# An antibody Fv against a DUF3253 domain-containing protein

A loop tryptophan marks the binding site on this target, a DUF3253 domain-containing protein from a Solirubrobacterales bacterium. With nearby tyrosine and methionine side chains, it forms a hydrophobic patch amid charged helices.

Target sequence: MATHSYIEAGIEEIVRVLRGSRVLTRQRLDEALNASDWPDGMFEAALRRAVEQGRVRRLQDGLLEIGSDEWV

Starting Fv: VH: EVQLLESGGGLVQPGGSLRLSCAASGFTFNKNDMGWVRQAPGKGLEWVSSIWNIGDTTYYADSVKGRFTISRDNSKNTLYLQMNSLRAEDTAVYYCAKYPSPFSKDNGGYWGQGTLVTVSS VL: DIQMTQSPSSLSASVGDRVTITCRASQYIRYSLNWYQQKPGKAPKLLIYSADFLESGVPSRFSGSGSGTDFTLTISSLQPEDFATYYCQQVYRYPYTFGQGTKVEIK

The predicted pose of the binder on its target:
């Protein structure tokens, strides 16, 4: 059995991509991770949790930025 | 069946150039991140470079930055590595790799058979 | 850069033994670790991704565990075909570094 949930794995994928690029449009993030292939609602849930955790920040104009604690 | 077939390796003098190719099949190439990993004879694995699925973002090991360029042609399902200013320490088998994508339809990780690059004077 | 240190560098074990290989990251990498198997003269093969997710087609005797900095690959009952070198790789942040490898020999 995995030691972490699928939602947690999804959060890590989102954060990994933003850690590599620092800032992305939502559309580019969706393309990078093939968001439409994910189980229904899972991508949205993972992204919302990543934002709630401060691991991703929403900027103006729909941009998403890596959280400051993830940037090193 | 996923296949990754590298080509373009060979013998080259220091300072020379080579271009490696990797022909991909059995998955949706333009939706998957790709990379190059090398292995010097008798040594371990060393990550060389990665490129994102649509080709706009690339990363390199410090040992190859400024000398190697990763690229892809999604219309030909082909990954490339342009290697310039080659050095003896670049001698290795070079593997083409597809990264796993846990929640995508093509979720597995795969490696090609490798192509040998030998840099000697 | 994140350094990955594997232990042991090599081991010998008998068929049926439980084998444990460890991988330590120099920085916190959460679950972002893959395990690969490489047999002599062959390309590496992915076994485990995200620390403990088993790749499709990999026998269930292989398992991964750990998070943060300390990770383990376990072979619950070693088989003759498991003679190989095993590598971990962190995929948390670039550069995506590998451990130095662990060679498993069967007595």
């Amino acid at each position: 059995m995995a030691t972490h949930s699928y939602i947690e794995a999804g959060i890590e994928e989102i954060v990994r991509v933003l850690r590599g690029s620092r800032v992305l449009t939502r559309q580019r993030l969706d393309e990078a991770l093939n968001a439409s292939d994910w189980p229904d609602g899972m991508f949205e849930a993972a992204l919302r949790r990543a934002v709630e955790q401060g691991r991703v920040r929403r900027l103006q104009d729909g941009l998403l930025e890596i959280g400051s604690d993830e940037w090193v | 069946e996923v296949q990754l077939l590298e080509s373009g390796g060979g013998l080259v003098q220091p300072g020379g150039s080579l271009r490696l190719s990797c022909a991909a099949s059995g998955f949706t190439f333009n939706k998957n991140d790709m990379g190059w990993v090398r292995q010097a004879p008798g040594k371990g694995l060393e990550w060389v470079s990665s490129i994102w699925n649509i080709g706009d973002t690339t990363y390199y090991a410090d040992s190859v930055k400024g000398r190697f360029t990763i690229s892809r042609d999604n219309s030909k399902n082909t990954l490339y590595l342009q290697m310039n200013s080659l050095r003896a320490e670049d001698t290795a088998v070079y593997y083409c790799a597809k990264y796993p994508s846990p929640f995508s339809k093509d979720n597995g990780g795969y490696w090609g058979q490798g192509t040998l690059v030998t840099v000697s004077s | 850069d994140i350094q990955m240190t594997q232990s042991p560098s090599s081991l010998s074990a008998s068929v049926g033994d439980r084998v444990t290989i460890t991988c330590r990251a120099s920085q916190y990498i959460r679950y972002s670790l893959n395990w690969y198997q490489q047999k002599p003269g062959k390309a590496p093969k992915l076994l485990i991704y995200s620390a403990d997710f088993l790749e499709s087609g990999v026998p269930s005797r292989f398992s991964g565990s750990g998070s943060g900095t300390d990770f383990t690959l376990t072979i619950s009952s070693l088989q003759p075909e498991d003679f190989a070198t095993y590598y971990c790789q962190q995929v948390y942040r670039y550069p995506y570094t590998f451990g130095q490898g662990t060679k498993v020999e069967i007595k």

Nothing here is measured in a laboratory; all structures and outcomes are computed. Antibody residues are marked HC (heavy chain) or LC (light chain) and numbered sequentially along each chain, and unmarked residues belong to the target. Each mutant is made from, and compared with, the reference, meaning the best design so far.

## The HC loops at Arg28, Asn34 and Asp37

HC Lys31Arg/Gly55Asn/Ser104Thr replaces a lysine that meets Asn34 and pairs with Asp37, a glycine without steady contacts, and a serine hydrogen-bonded to Asn34. Predicted binding weakens relative to the reference. HC Arg31 keeps the lysine's partners and HC Asn55 bonds to Arg28, but HC Thr104 only packs, and HC Asp56 loses its salt bridge to Arg28. These polar losses may outweigh the gains.

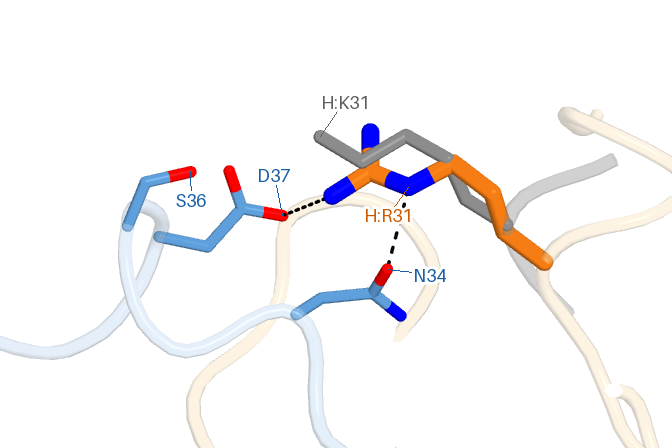
HC Lys31Arg beside Asn34, Ser36 and Asp37, with the old side chain gray, the new one orange and target residues blue. Each close-up shows one of several predicted models, with close polar atoms joined by dashes; the discussion ignores those that don't recur across predictions.

HC Lys31Arg/Thr57Val/Tyr99Glu changes the same lysine and two residues without steady target contacts. Grafting these onto the reference improves its predicted grip, and the mutant becomes the reference. HC Arg31 preserves the lysine's interactions, while HC Val57 and HC Glu99 make none. Elsewhere, HC Asn53 bonds to Arg28, HC Ile54 reaches Glu31 and LC Ser50 bonds to His4, suggesting an indirect benefit that no single replacement can claim.

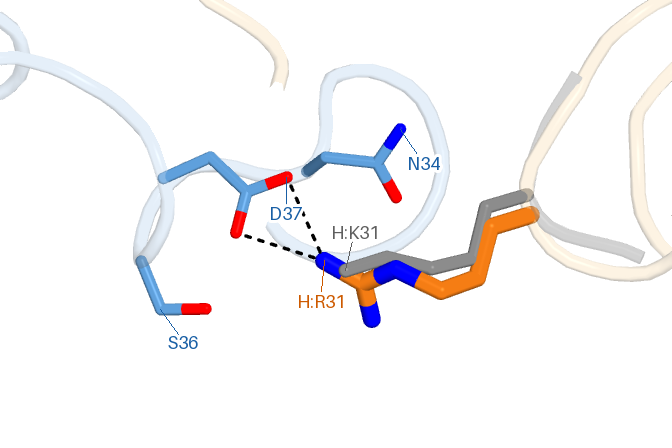
HC Lys31Arg with target Asn34, Ser36 and Asp37.

## The helical face and the N-terminal segment

HC Trp52Arg/Ser104Thr is combined with LC Arg93Gly. The tryptophan covers Val17, Ser21, Leu24, Arg28 and Ala32; the serine bonds to Leu33 and Asn34; LC Arg93 lies against Arg19 and bonds to the Glu70 and Val72 backbones. With these introduced, predicted affinity falls. HC Arg52 gives up the packing and approaches Arg16, plausibly causing repulsion, while LC Gly93 merely grazes Val72.

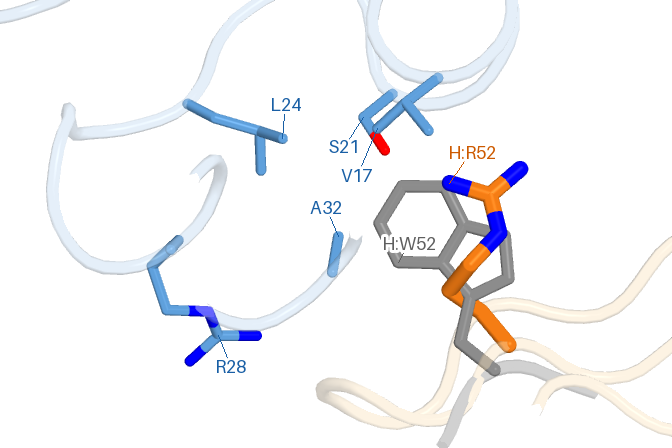
HC Trp52Arg with target Val17, Ser21, Leu24, Arg28 and Ala32.

LC Ser32Ala/Ser50Tyr/Arg93Phe alters a serine brushing Glu12, the serine bonded to His4 and the arginine beside Arg19. The modelled complex seems more loosely bound. LC Tyr50 reaches Ala9, Glu12 and Glu13, and LC Phe93 rests on Arg19, but the His4 bond and one from LC Tyr96 to Arg16 disappear. The added aromatic packing apparently does not repay the disturbance.

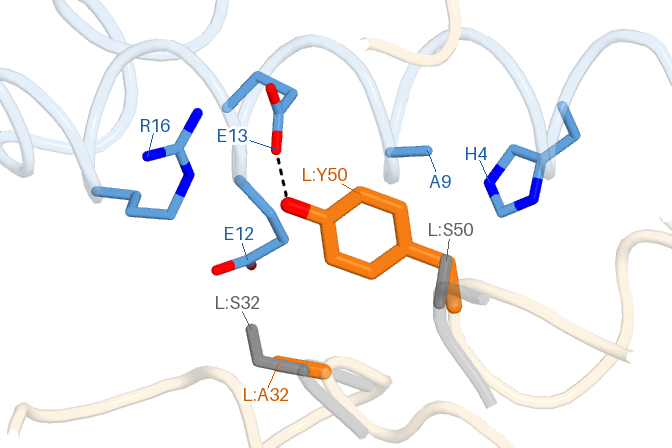
LC Ser32Ala/Ser50Tyr with target His4, Ala9, Glu12, Glu13 and Arg16.

HC Trp52Gln/Ser104Thr with LC Arg30Gly replaces the broadly packed tryptophan, the serine at Asn34, and an arginine paired with Glu12 near Arg55. For binding, the set is predicted to be roughly neutral, and the reference stays. HC Gln52 bonds to Arg28, HC Thr104 lies against Asn34 and Asp37, and LC Gly30 loses contact. Neither large side chain appears indispensable.

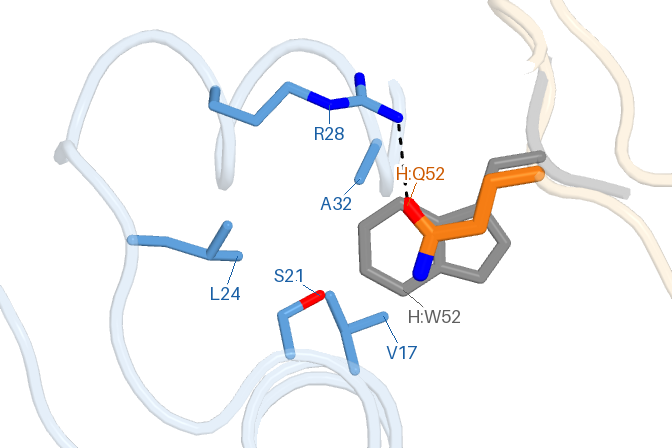
HC Trp52Gln with target Val17, Ser21, Leu24, Arg28 and Ala32.

## CDR-H3 and the neighbouring LC loops

HC Ser104Asn with LC Arg30Met/Asp52Phe changes the partners of Asn34 and Glu12, plus an aspartate that touches Ala2 and hydrogen-bonds to Thr3. Our model estimates that binding is greatly diminished. The new residues lie against Asn34, Glu12 and Ser5, respectively, without the former hydrogen bonds or salt bridge. Trading these polar interactions together for simple packing may be the cost.

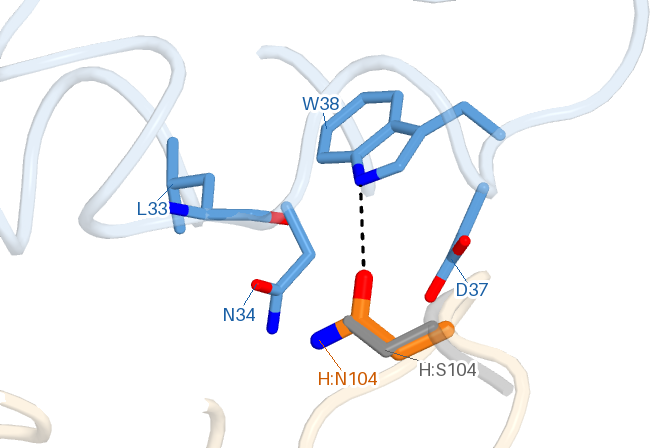
HC Ser104Asn with target Leu33, Asn34, Asp37 and Trp38.

HC Asn53Thr/Phe103Asn/Ser104Pro replaces an asparagine bonded to Arg28 and Glu31, the phenylalanine seated among Tyr6, Ala9, Trp38 and Met42, and the adjacent serine at Asn34. Predicted binding is far weaker than for the reference. The antibody cannot be placed reliably, so its new contacts are unknown. Chemically, asparagine is a poor match for a hydrophobic patch, and proline could distort the loop.

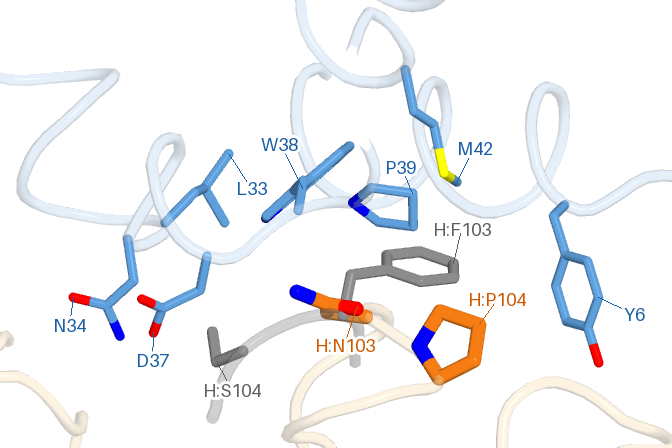
HC Phe103Asn/Ser104Pro laid onto the reference pose, with target Tyr6, Asn34, Trp38 and Met42.

## The rim at Gly20 and His4

HC Ile54Leu/Tyr59Phe with LC Tyr96Gln alters an isoleucine against Arg28 and Glu31, and tyrosines bonded to the Gly20 backbone and to Arg16. Grafting these onto the reference leaves its predicted grip about unchanged, and they are not kept. Both HC replacements preserve their packing, while the tyrosine hydrogen bonds vanish, suggesting that those bonds contribute little.

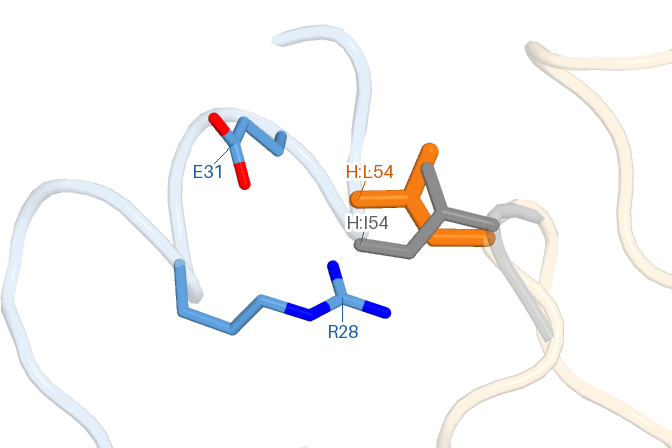
HC Ile54Leu with target Arg28 and Glu31.

HC Tyr59Ser with LC Tyr31Arg/Asp52Ser changes the residues meeting Gly20, His4, and Ala2 and Thr3, respectively. With these introduced, predicted affinity holds roughly steady, and the reference stands. None of the new side chains keeps a stable contact, so these peripheral interactions seem expendable.

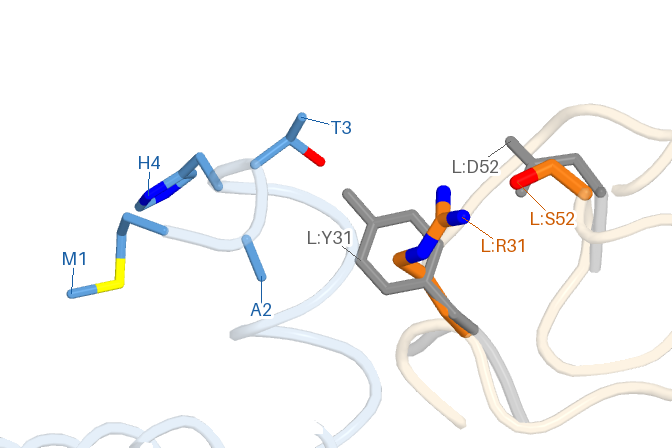
LC Tyr31Arg/Asp52Ser with target Met1, Ala2, Thr3 and His4.

LC Arg30Tyr/Tyr31His/Phe53Leu replaces the partners of Glu12 and His4, and a phenylalanine spanning Ala2, His4, Tyr6 and Ala9. The computed complex seems more loosely bound. LC Tyr30 touches Glu12 and Arg55 and bonds to Glu70, LC His31 only skims the surface, and LC Leu53 disengages. Because LC positions 30 and 31 tolerate other changes, the missing phenyl ring is a reasonable suspect.

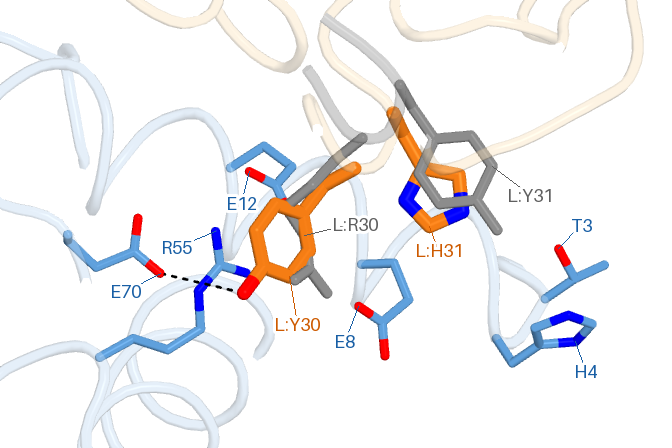
LC Arg30Tyr/Tyr31His with target His4, Glu8, Glu12, Arg55 and Glu70.

## The patch around Tyr6 and Trp38

HC Ile54Tyr/Phe103Met with LC Arg93Glu changes the isoleucine at Arg28 and Glu31, the phenylalanine at Trp38 and the arginine at Arg19. For binding, the set is predicted to be strongly detrimental. Yet HC Met103 meets the same partners as the ring, and HC Tyr54 adds a bond to Glu31, although LC Glu93 scarcely reaches Arg19. Flexible methionine may fit the patch less well, but the contacts do not explain so large a drop.

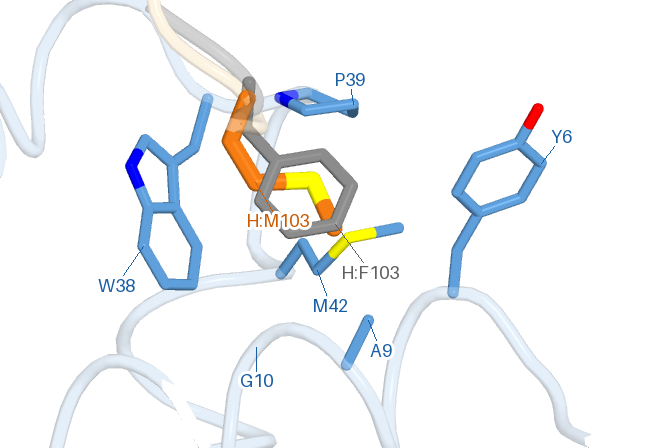
HC Phe103Met with target Tyr6, Ala9, Trp38 and Met42.

HC Trp52Phe/Pro102Phe with LC Arg30Tyr replaces the tryptophan over Val17 and Leu24, a proline against Glu13 and the arginine paired with Glu12. Our model estimates sharply diminished binding. HC Phe52 touches only Val17 and Gly20, HC Phe102 extends to Tyr6 and Ala9, and LC Tyr30 lacks the salt bridge. Removing proline may reshape CDR-H3, and the new ring may crowd LC Phe53, which leaves Ala9.

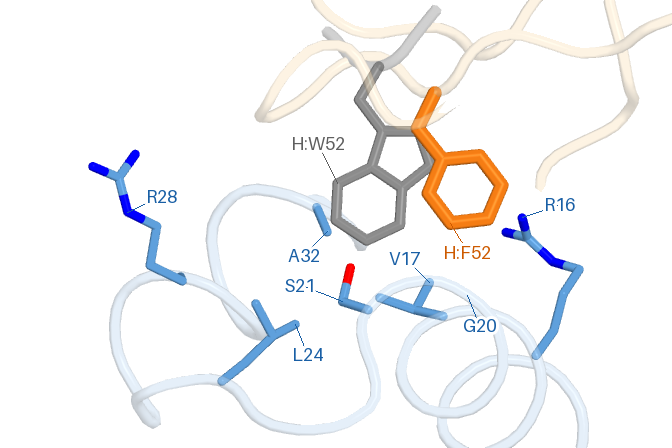
HC Trp52Phe with target Val17, Gly20, Leu24, Arg28 and Ala32.

## The basic surface of Arg16, Arg19 and Arg28

HC Asp56Gln with LC Ser32Ala/Tyr92Asp alters the aspartate paired with Arg28, the serine near Glu12 and a tyrosine lying on Arg19. Predicted binding is greatly weakened relative to the reference. LC Asp92 forms a salt bridge with Arg19, but HC Gln56 makes no steady contact and HC Trp52 leaves Leu24, Arg28 and Ala32. The new charge pair apparently cannot offset the lost one and the reduced packing.

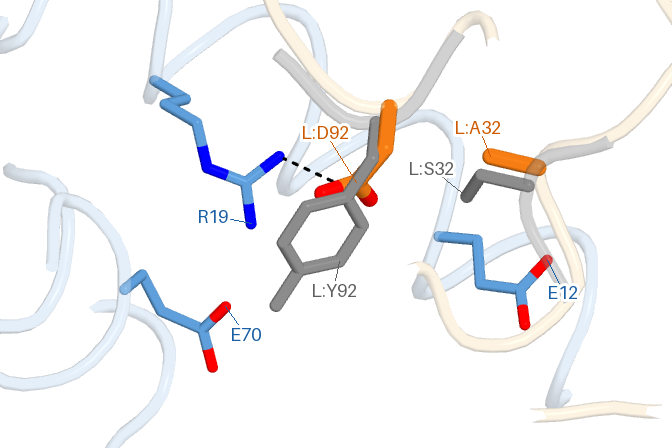
LC Ser32Ala/Tyr92Asp with target Glu12, Arg19 and Glu70.

HC Asp56Pro/Ser104Arg with LC Arg93Thr replaces partners of Arg28, Asn34 and Arg19. The modelled complex seems much more loosely bound. HC Pro56 forfeits the salt bridge, HC Arg104 bonds to the Ala32 backbone but sits near Arg16, and LC Thr93 touches Val72. Removing an acid while adding a base probably suits this positive surface poorly.

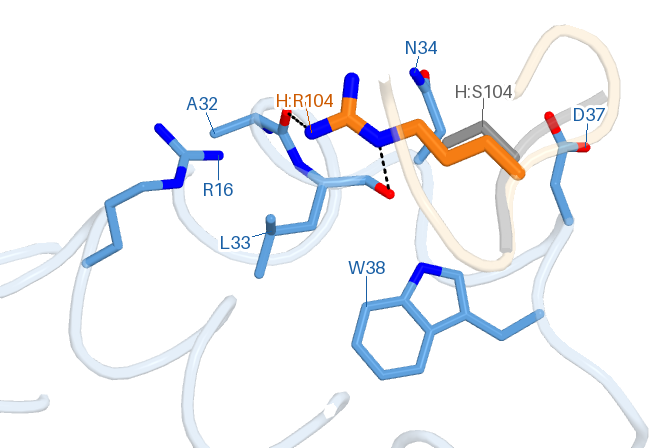
HC Ser104Arg with target Arg16, Ala32, Leu33 and Asn34.

HC Trp52Leu/Gly55Asn with LC Arg93Leu changes the tryptophan on the helical face, the glycine without steady contacts and the arginine beside Arg19. Grafting these onto the reference improves its predicted grip, and all are carried forward. HC Leu52 only brushes Arg16, but HC Asn55 bonds to Ser21 and Arg28, HC Asp33 pairs with Arg16, and HC Ile54 reaches Leu24. LC Leu93 rests on Arg19 without a like charge. Meanwhile, HC Asn53 shifts to the Ala32 backbone and HC Arg31 loses its salt bridge to Asp37. Resettling of CDR-H2 and reduced repulsion may act together, since HC Gly55Asn also occurs in a mutant predicted to bind less well.

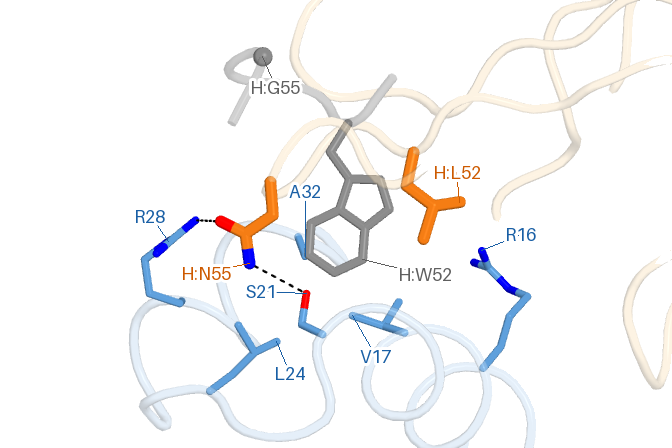
HC Trp52Leu/Gly55Asn with target Arg16, Ser21, Leu24, Arg28 and Ala32.

## The whole interface

The best design carries HC Lys31Arg/Trp52Leu/Gly55Asn/Thr57Val/Tyr99Glu and LC Arg93Leu. It is predicted to bind far better than the starting Fv, with a confidently modelled interface.

Final Fv: VH: EVQLLESGGGLVQPGGSLRLSCAASGFTFNRNDMGWVRQAPGKGLEWVSSILNINDVTYYADSVKGRFTISRDNSKNTLYLQMNSLRAEDTAVYYCAKEPSPFSKDNGGYWGQGTLVTVSS VL: DIQMTQSPSSLSASVGDRVTITCRASQYIRYSLNWYQQKPGKAPKLLIYSADFLESGVPSRFSGSGSGTDFTLTISSLQPEDFATYYCQQVYLYPYTFGQGTKVEIK

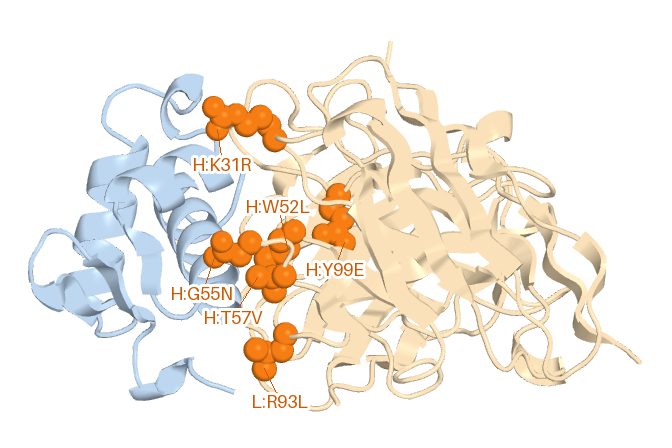
The final complex, with the target pale blue, the antibody pale orange and side chains differing from the start as orange spheres.

Because replacements always come in groups, preferences at single positions remain inferences. The predictions favor phenylalanine at HC 103 on the Trp38 patch, flanked by HC Pro102 and a small HC Ser104, with aromatic LC Phe53 near Tyr6 and LC Tyr92 at Arg19. Toward the target's arginines, they favor acidic or neutral partners: HC Asp33 at Arg16, HC Asn55 and HC Ile54 at Arg28 alongside the smaller HC Leu52, and aliphatic LC Leu93 at Arg19. They also favor retaining HC Asp56, although its salt bridge is not seen in the final model.

The predictions disfavor combinations that put positive charge near Arg16, rebuild the CDR-H3 tip or add aromatic bulk to CDR-L2. They leave more freedom at HC 59 and LC 31, on the rim.